# Fitting a helical minibinder to a Mytilus Sushi domain-containing protein

The starting design is a 69-residue minibinder that lays its first two helices against the target, a Sushi domain-containing protein from Mytilus. All structures and binding outcomes here are computed predictions, and none comes from an experiment.

Target sequence: MQSYDLKPLNVYIILREIVTCTNSLTVFGATFTPLLTNATAGDIIPYQCVPGFESITNTGDIKCQGNGTWSTPSDPCQKCGTYSANYETRAGKYFFPPQTLMSWYPTTTGSPTYITATYCKSSCTSRPDFTCVAAYHKPGFCLHVWIRIEEDINLYAPYYYNNTDYVEFIRLCL

Starting binder: QVPKWYQDVALETLEDLKKGGDDKKARVLIKDIAKEFGKDDKDVQALAKNKNATAAQTKKVVEDFFKKQ

Folding the sequences together gives this model.
Amino acid sequence: MQSYDLKPLNVYIILREIVTCTNSLTVFGATFTPLLTNATAGDIIPYQCVPGFESITNTGDIKCQGNGTWSTPSDPCQKCGTYSANYETRAGKYFFPPQTLMSWYPTTTGSPTYITATYCKSSCTSRPDFTCVAAYHKPGFCLHVWIRIEEDINLYAPYYYNNTDYVEFIRLCL
Amino acid sequence: QVPKWYQDVALETLEDLKKGGDDKKARVLIKDIAKEFGKDDKDVQALAKNKNATAAQTKKVVEDFFKKQ
Repeated sequence: MQSYDLKPLNVYIILREIVTCTNSLTVFGATFTPLLTNATAGDIIPYQCVPGFESITNTGDIKCQGNGTWSTPSDPCQKCGTYSANYETRAGKYFFPPQTLMSWYPTTTGSPTYITATYCKSSCTSRPDFTCVAAYHKPGFCLHVWIRIEEDINLYAPYYYNNTDYVEFIRLCL
Repeated sequence: QVPKWYQDVALETLEDLKKGGDDKKARVLIKDIAKEFGKDDKDVQALAKNKNATAAQTKKVVEDFFKKQ
């Protein structure tokens, strides 16, 4: 905001709007702590890649620019160059996207009597037809996926569900 | 044809969303089922347009649709 010297009789005030960036901040493969949803021009927001994503320097940020858009990430998160056989476990979550978002939707492997947590993870690690990046398990069930919600949180968050019967196995980078 | 594992997870998910009062996510899933699998099924298409469907109505229509597969 700028104001000029006011003259008698005909005051003229030039007001510049405060430029803001959208409150729907998302970055591929990253989360923000704390979440900043109402940034103004010049604000710099650091992020961290989530498990299963990696960056070169682990020092990434984005900037709210003068035109009201977010900059590109300075150190963009990428899916793992190579996925390990190790997993981070999170309780009570599963991802169930509709077929319209994927041309091919993965199915569980093995029979119900063999579908343990260990088998769900090991079958994700060894899956031959696509790179399994996460698995969702309850006793007798295993779902393998090749997409994480952090690849497009706005698109995928509607299909990320709460259910205490499930556990999420997030495949870590090597 | 709709795989059995999908049928089971979809029905469980719809039930949980309706019980939890998350009608918005439930309708997203119903519409996706109708679009992907039920283009020619009158009952599923009507369910996708019914903002006031109960959990019981939703379960019955989707179960009956999956049984036709």

On binder helix 1, Y6, V9 and A10 gather around target F96. Binder E12 forms a salt bridge with target K138, and binder T13 hydrogen-bonds to target Y94. On helix 2, binder K25, V28 and D32 meet the target stretch from P158 to Y160. Every mutation is made on the binder, starting from the running best.

## 1. A10R, T13E, L17F, K25Q

Predicted affinity for the A10R, T13E, L17F, K25Q variant drops sharply, and no reliable bound structure emerges. The original residues all touch the target, between them reaching Y94, F96, P158, Y160 and Y161. New charges and bulk may suit this largely aromatic surface poorly, but no single mutation can be blamed.

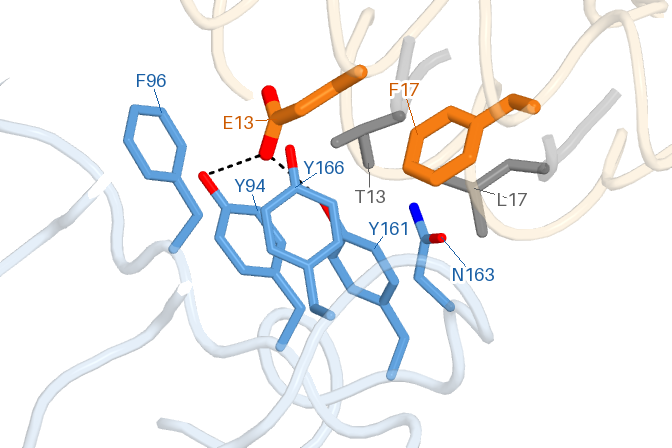
T13E and L17F near target Y94, F96 and Y161, with old side chains gray, new ones orange and target residues blue. Here and below, any dashes link polar atoms that lie close in one sampled model; the description keeps to bonds found in a majority of the models.

## 2. A10H

For A10H, the model expects binding to fall steeply. Alanine's methyl group rests against target F96, whereas the histidine variant cannot be placed with confidence. The likely reason is space, since a ring needs much more room than a methyl.

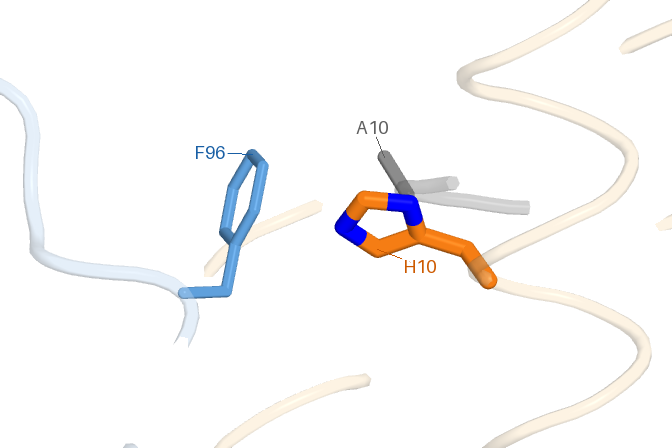
A10H beside target F96.

## 3. K24Y

With K24Y on the binder, computed affinity increases relative to the running best. Neither side chain makes a lasting target contact, although binder E12 now also leans against target Y166. The contacts offer no direct explanation for the gain. K24Y is carried forward.

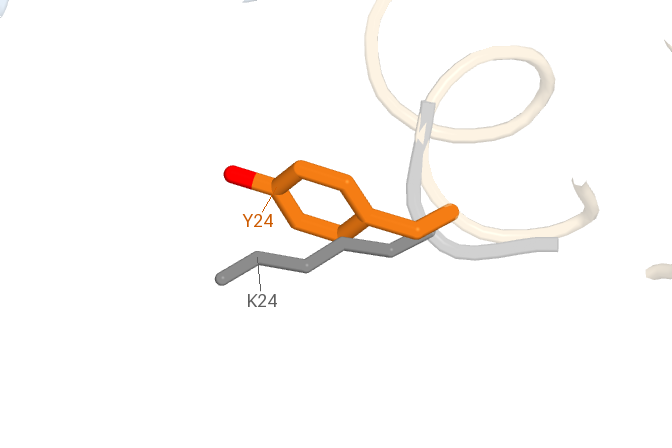
K24Y, with no target residue close enough to draw.

## 4. V9M

Against the running best, V9M likely ties on predicted binding. Valine touches target F96 and F141, and methionine extends to Y94 and L143 as well. The cost of ordering a flexible side chain may cancel the benefit of that wider reach. V9 stays.

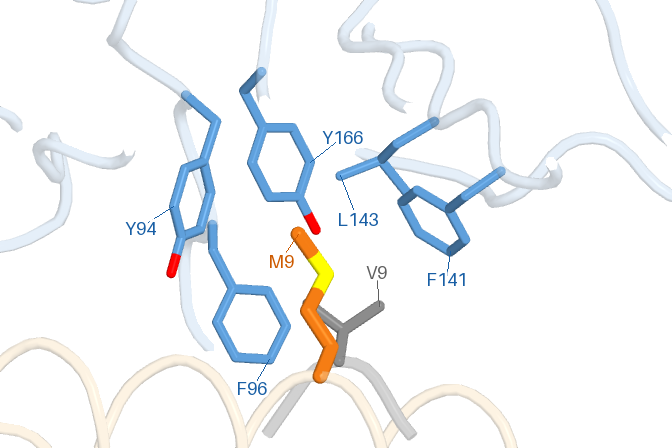
V9M among target Y94, F96, F141 and L143.

## 5. E12A

E12A is predicted to make a far poorer binder than the running best. Glutamate pairs with target K138 and hydrogen-bonds to target Y166. Alanine can do neither, and the variant has no dependable placement, which suggests that these polar contacts anchor helix 1.

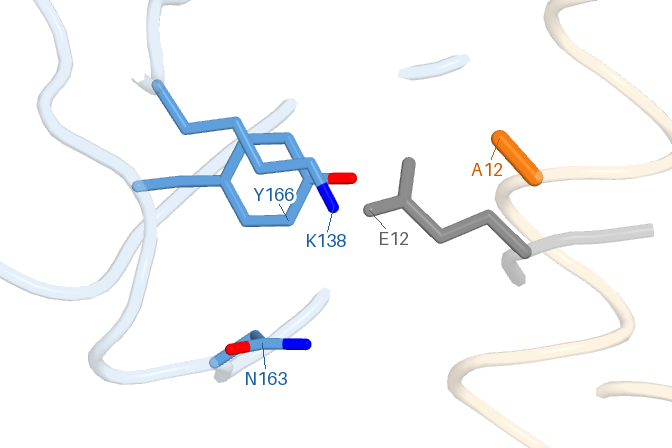
E12A near target K138, N163 and Y166.

## 6. G20A, Y24K, T58V, E63K

Given G20A, Y24K, T58V and E63K, the model expects essentially unaltered binding. None of these positions holds a steady contact with the target before or after. Undoing K24Y might be offset by the other mutations, but the contacts cannot tell us. The running best keeps Y24.

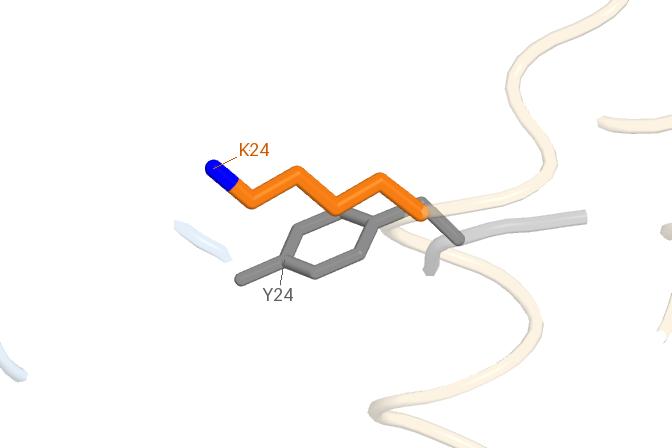
Y24K, with no target residue near enough to show.

## 7. Y6L, E12M, D32N, F37L

Predicted affinity for the Y6L, E12M, D32N, F37L variant goes far down. The replaced residues meet target F96, K138, Y159 and Q99, among others, and the new combination finds no convincing fit. Losing the E12 salt bridge could be enough, judging from variant 5, though the other mutations may contribute.

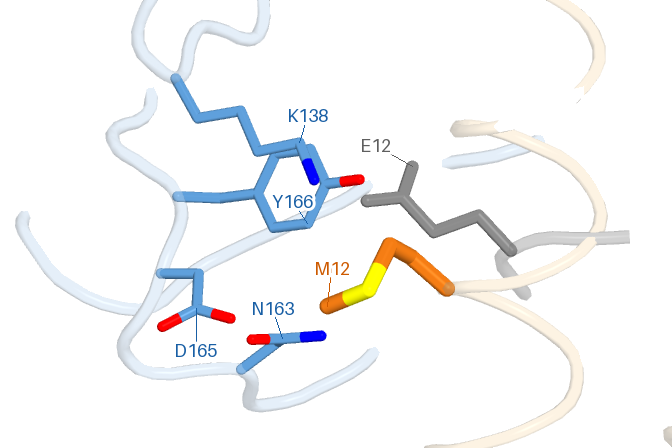
E12M near target K138, D165 and Y166.

## 8. W5F, A10M, D16H, K25M

For W5F, A10M, D16H and K25M together, the model expects a large fall in binding, and the bound arrangement becomes uncertain. In the running best, binder W5 lies against target W104 and Y105, while binder D16 and K25 hydrogen-bond to target N163 and the Y160 backbone, respectively. A smaller ring, lost hydrogen bonds and crowding at position 10 are all plausible causes.

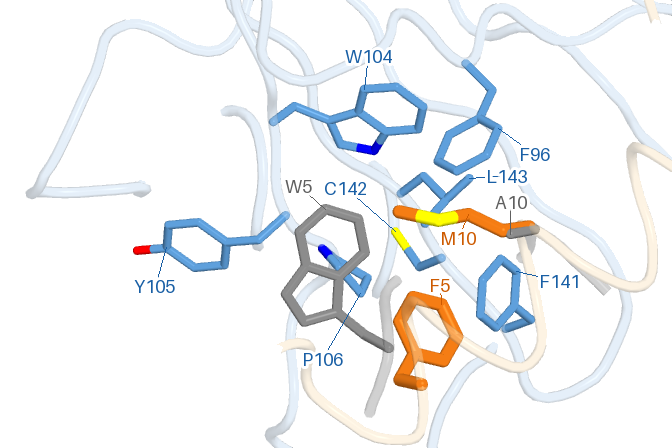
W5F and A10M, laid onto the earlier design's pose, near target F96, W104 and Y105.

## 9. G20E

With G20E on the binder, modelled affinity rises above the running best. Glycine has no persistent target contact, and glutamate only grazes target N162, which explains little. Glutamate favors a helix more than glycine does, so it may steady helix 1. Alanine should too, yet it comes with no gain in variant 6, where other mutations could mask it. G20E is carried forward.

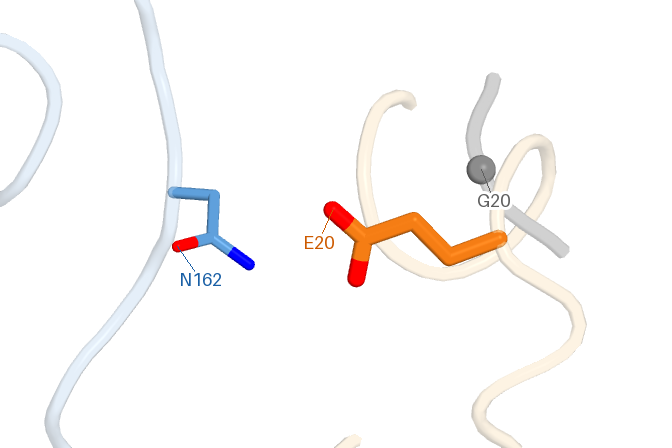
G20E beside target N162.

## 10. P3I

Against the running best, P3I likely loses on predicted binding. Neither residue engages the target steadily from this loop, but binder V28 loses its contact with target P158. Proline's rigidity may help position the helices, an indirect effect that the contacts do not establish.

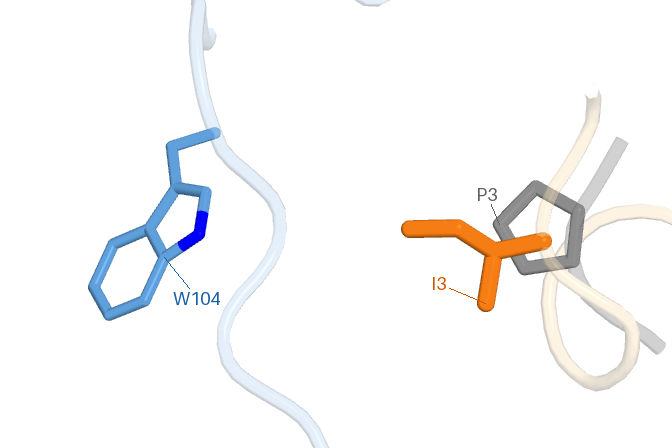
P3I with target W104 nearby.

## 11. V28A

V28A is predicted to leave a much poorer binder than the running best. Valine nestles against target P158 and Y159. Alanine holds neither here, and binder D32 also stops resting against target Y159. The branched side chain appears to fill a hydrophobic gap in this setting.

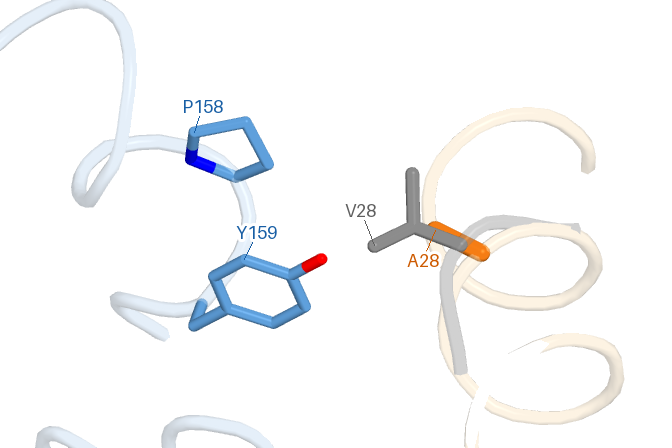
V28A next to target P158 and Y159.

## 12. E12F

Given E12F, the model expects greatly diminished binding, with no trustworthy docked position. Phenylalanine removes a negative charge near target D165, but also gives up the salt bridge to target K138 and the hydrogen bond to target Y166. Those interactions seem to outweigh any repulsion, and bulk does not replace them.

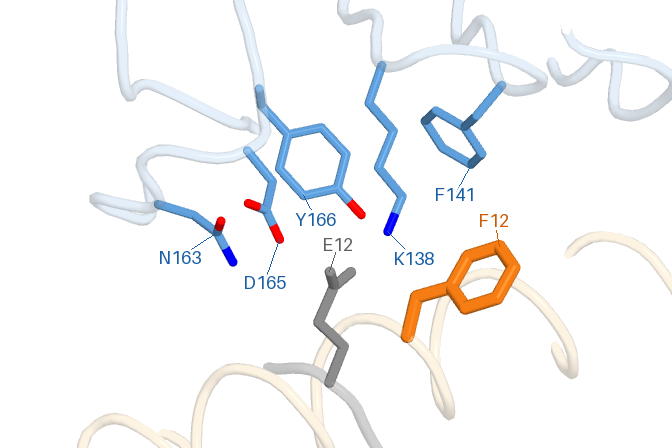
E12F among target K138, F141, D165 and Y166.

## 13. Y6P

Predicted affinity for the Y6P variant plunges. Tyrosine lies against target F96 and Q99, while the proline variant has no well-defined complex. Proline removes both the aromatic ring and a backbone hydrogen-bond donor, so lost contact and a distorted helix 1 may each matter.

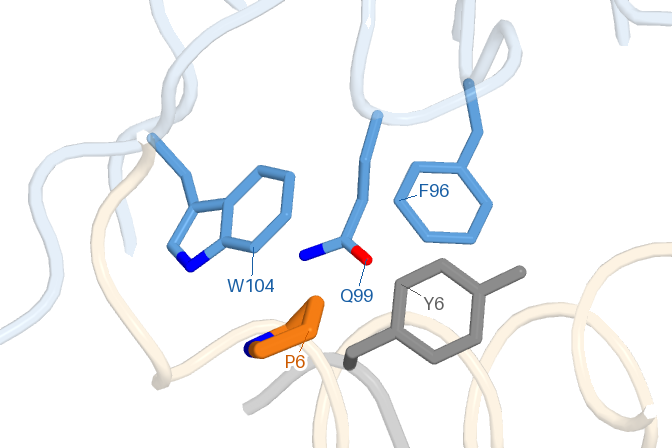
Y6P near target F96, Q99 and W104.

## 14. Q1Y, E12L, D16E, L17I

For Q1Y, E12L, D16E and L17I, the model expects binding to fall heavily and cannot settle on a placement. Binder Q1 has no regular partner, but D16 and L17 meet target N163 and Y161. E12L is the leading suspect, since it again removes the charge that pairs with target K138, although it is not isolated here.

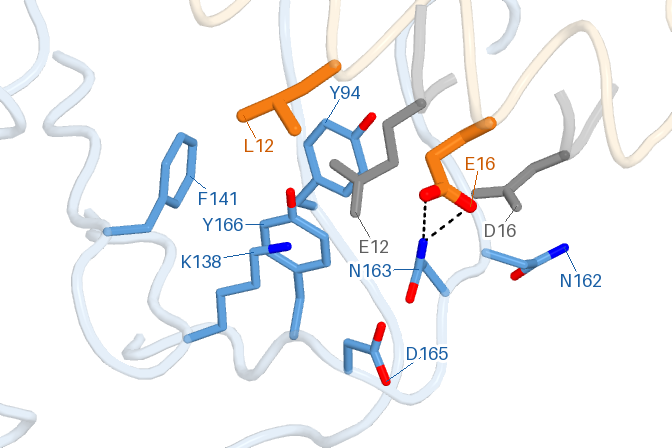
E12L and D16E near target K138, N163 and Y166.

## 15. K25V

With K25V on the binder, computed affinity sinks far below the running best. Lysine stretches along target P158 and Y161 and hydrogen-bonds to the backbone of target Y160. The valine variant yields no reliable fit, probably because its short, nonpolar side chain supplies neither the reach nor the bond.

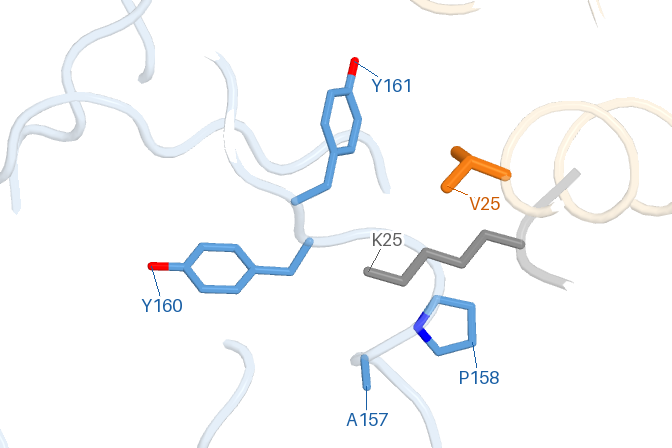
K25V near target P158, Y160 and Y161.

## 16. D16N, V28A, D32S, K59L

Against the running best, the D16N, V28A, D32S, K59L variant likely wins on predicted binding, and all four mutations are kept. Binder N16 merely brushes target N162 and N163, without the earlier hydrogen bond. Binder A28 touches target Y159 but loses P158, and position 32 trades its hydrogen bond and contact with target Y159 for contact with target P98. Position 59 still has no steady partner, while binder L29 newly reaches target F96.

V28A alone is strongly unfavorable in variant 11, so its effect depends on context. Shrinking positions 28 and 32 together may let helix 2 settle differently, but no single mutation can take the credit.

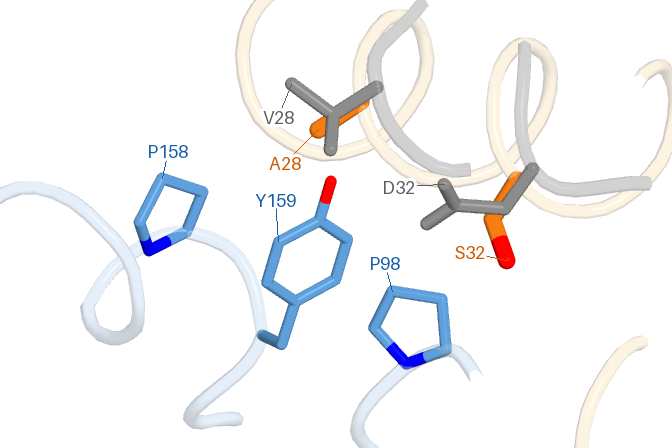
D32S and V28A near target P98, P158 and Y159.

## The overall best and what the target wants

Variant 16 is the overall best, with predicted binding far better than at the start and a confidently modelled interface. It carries D16N, G20E, K24Y, V28A, D32S and K59L.

Final binder: QVPKWYQDVALETLENLKKEGDDYKARALIKSIAKEFGKDDKDVQALAKNKNATAAQTLKVVEDFFKKQ

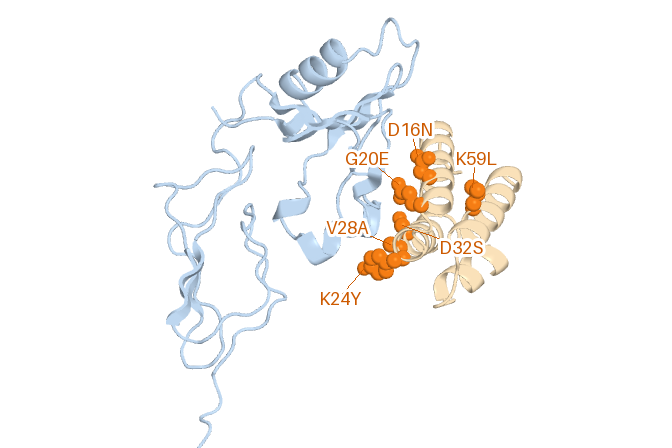
The final complex, with the target pale blue, the binder pale orange and side chains that differ from the start as orange spheres.

On binder helix 1, the predictions favor glutamate at 12, facing target K138 and Y166. Around target F96 they favor tyrosine at 6, a hydrophobic valine or methionine at 9, and a small residue at 10. Binder W5, T13 and L17 extend this face to target W104, Y94 and Y161, though none is tested alone.

On helix 2, they favor a long hydrogen-bond donor, lysine, at 25. Position 28 does better with valine when changed alone, but accepts alanine in the combination that includes S32 and brings binder L29 against target F96. At the rim, they favor binder E20 and Y24, the latter touching target P158 in the final complex.

The predictions argue against removing the charge at 12, adding bulk at 10, shortening 25 to valine, putting proline at 6 or swapping the loop proline at 3 for isoleucine.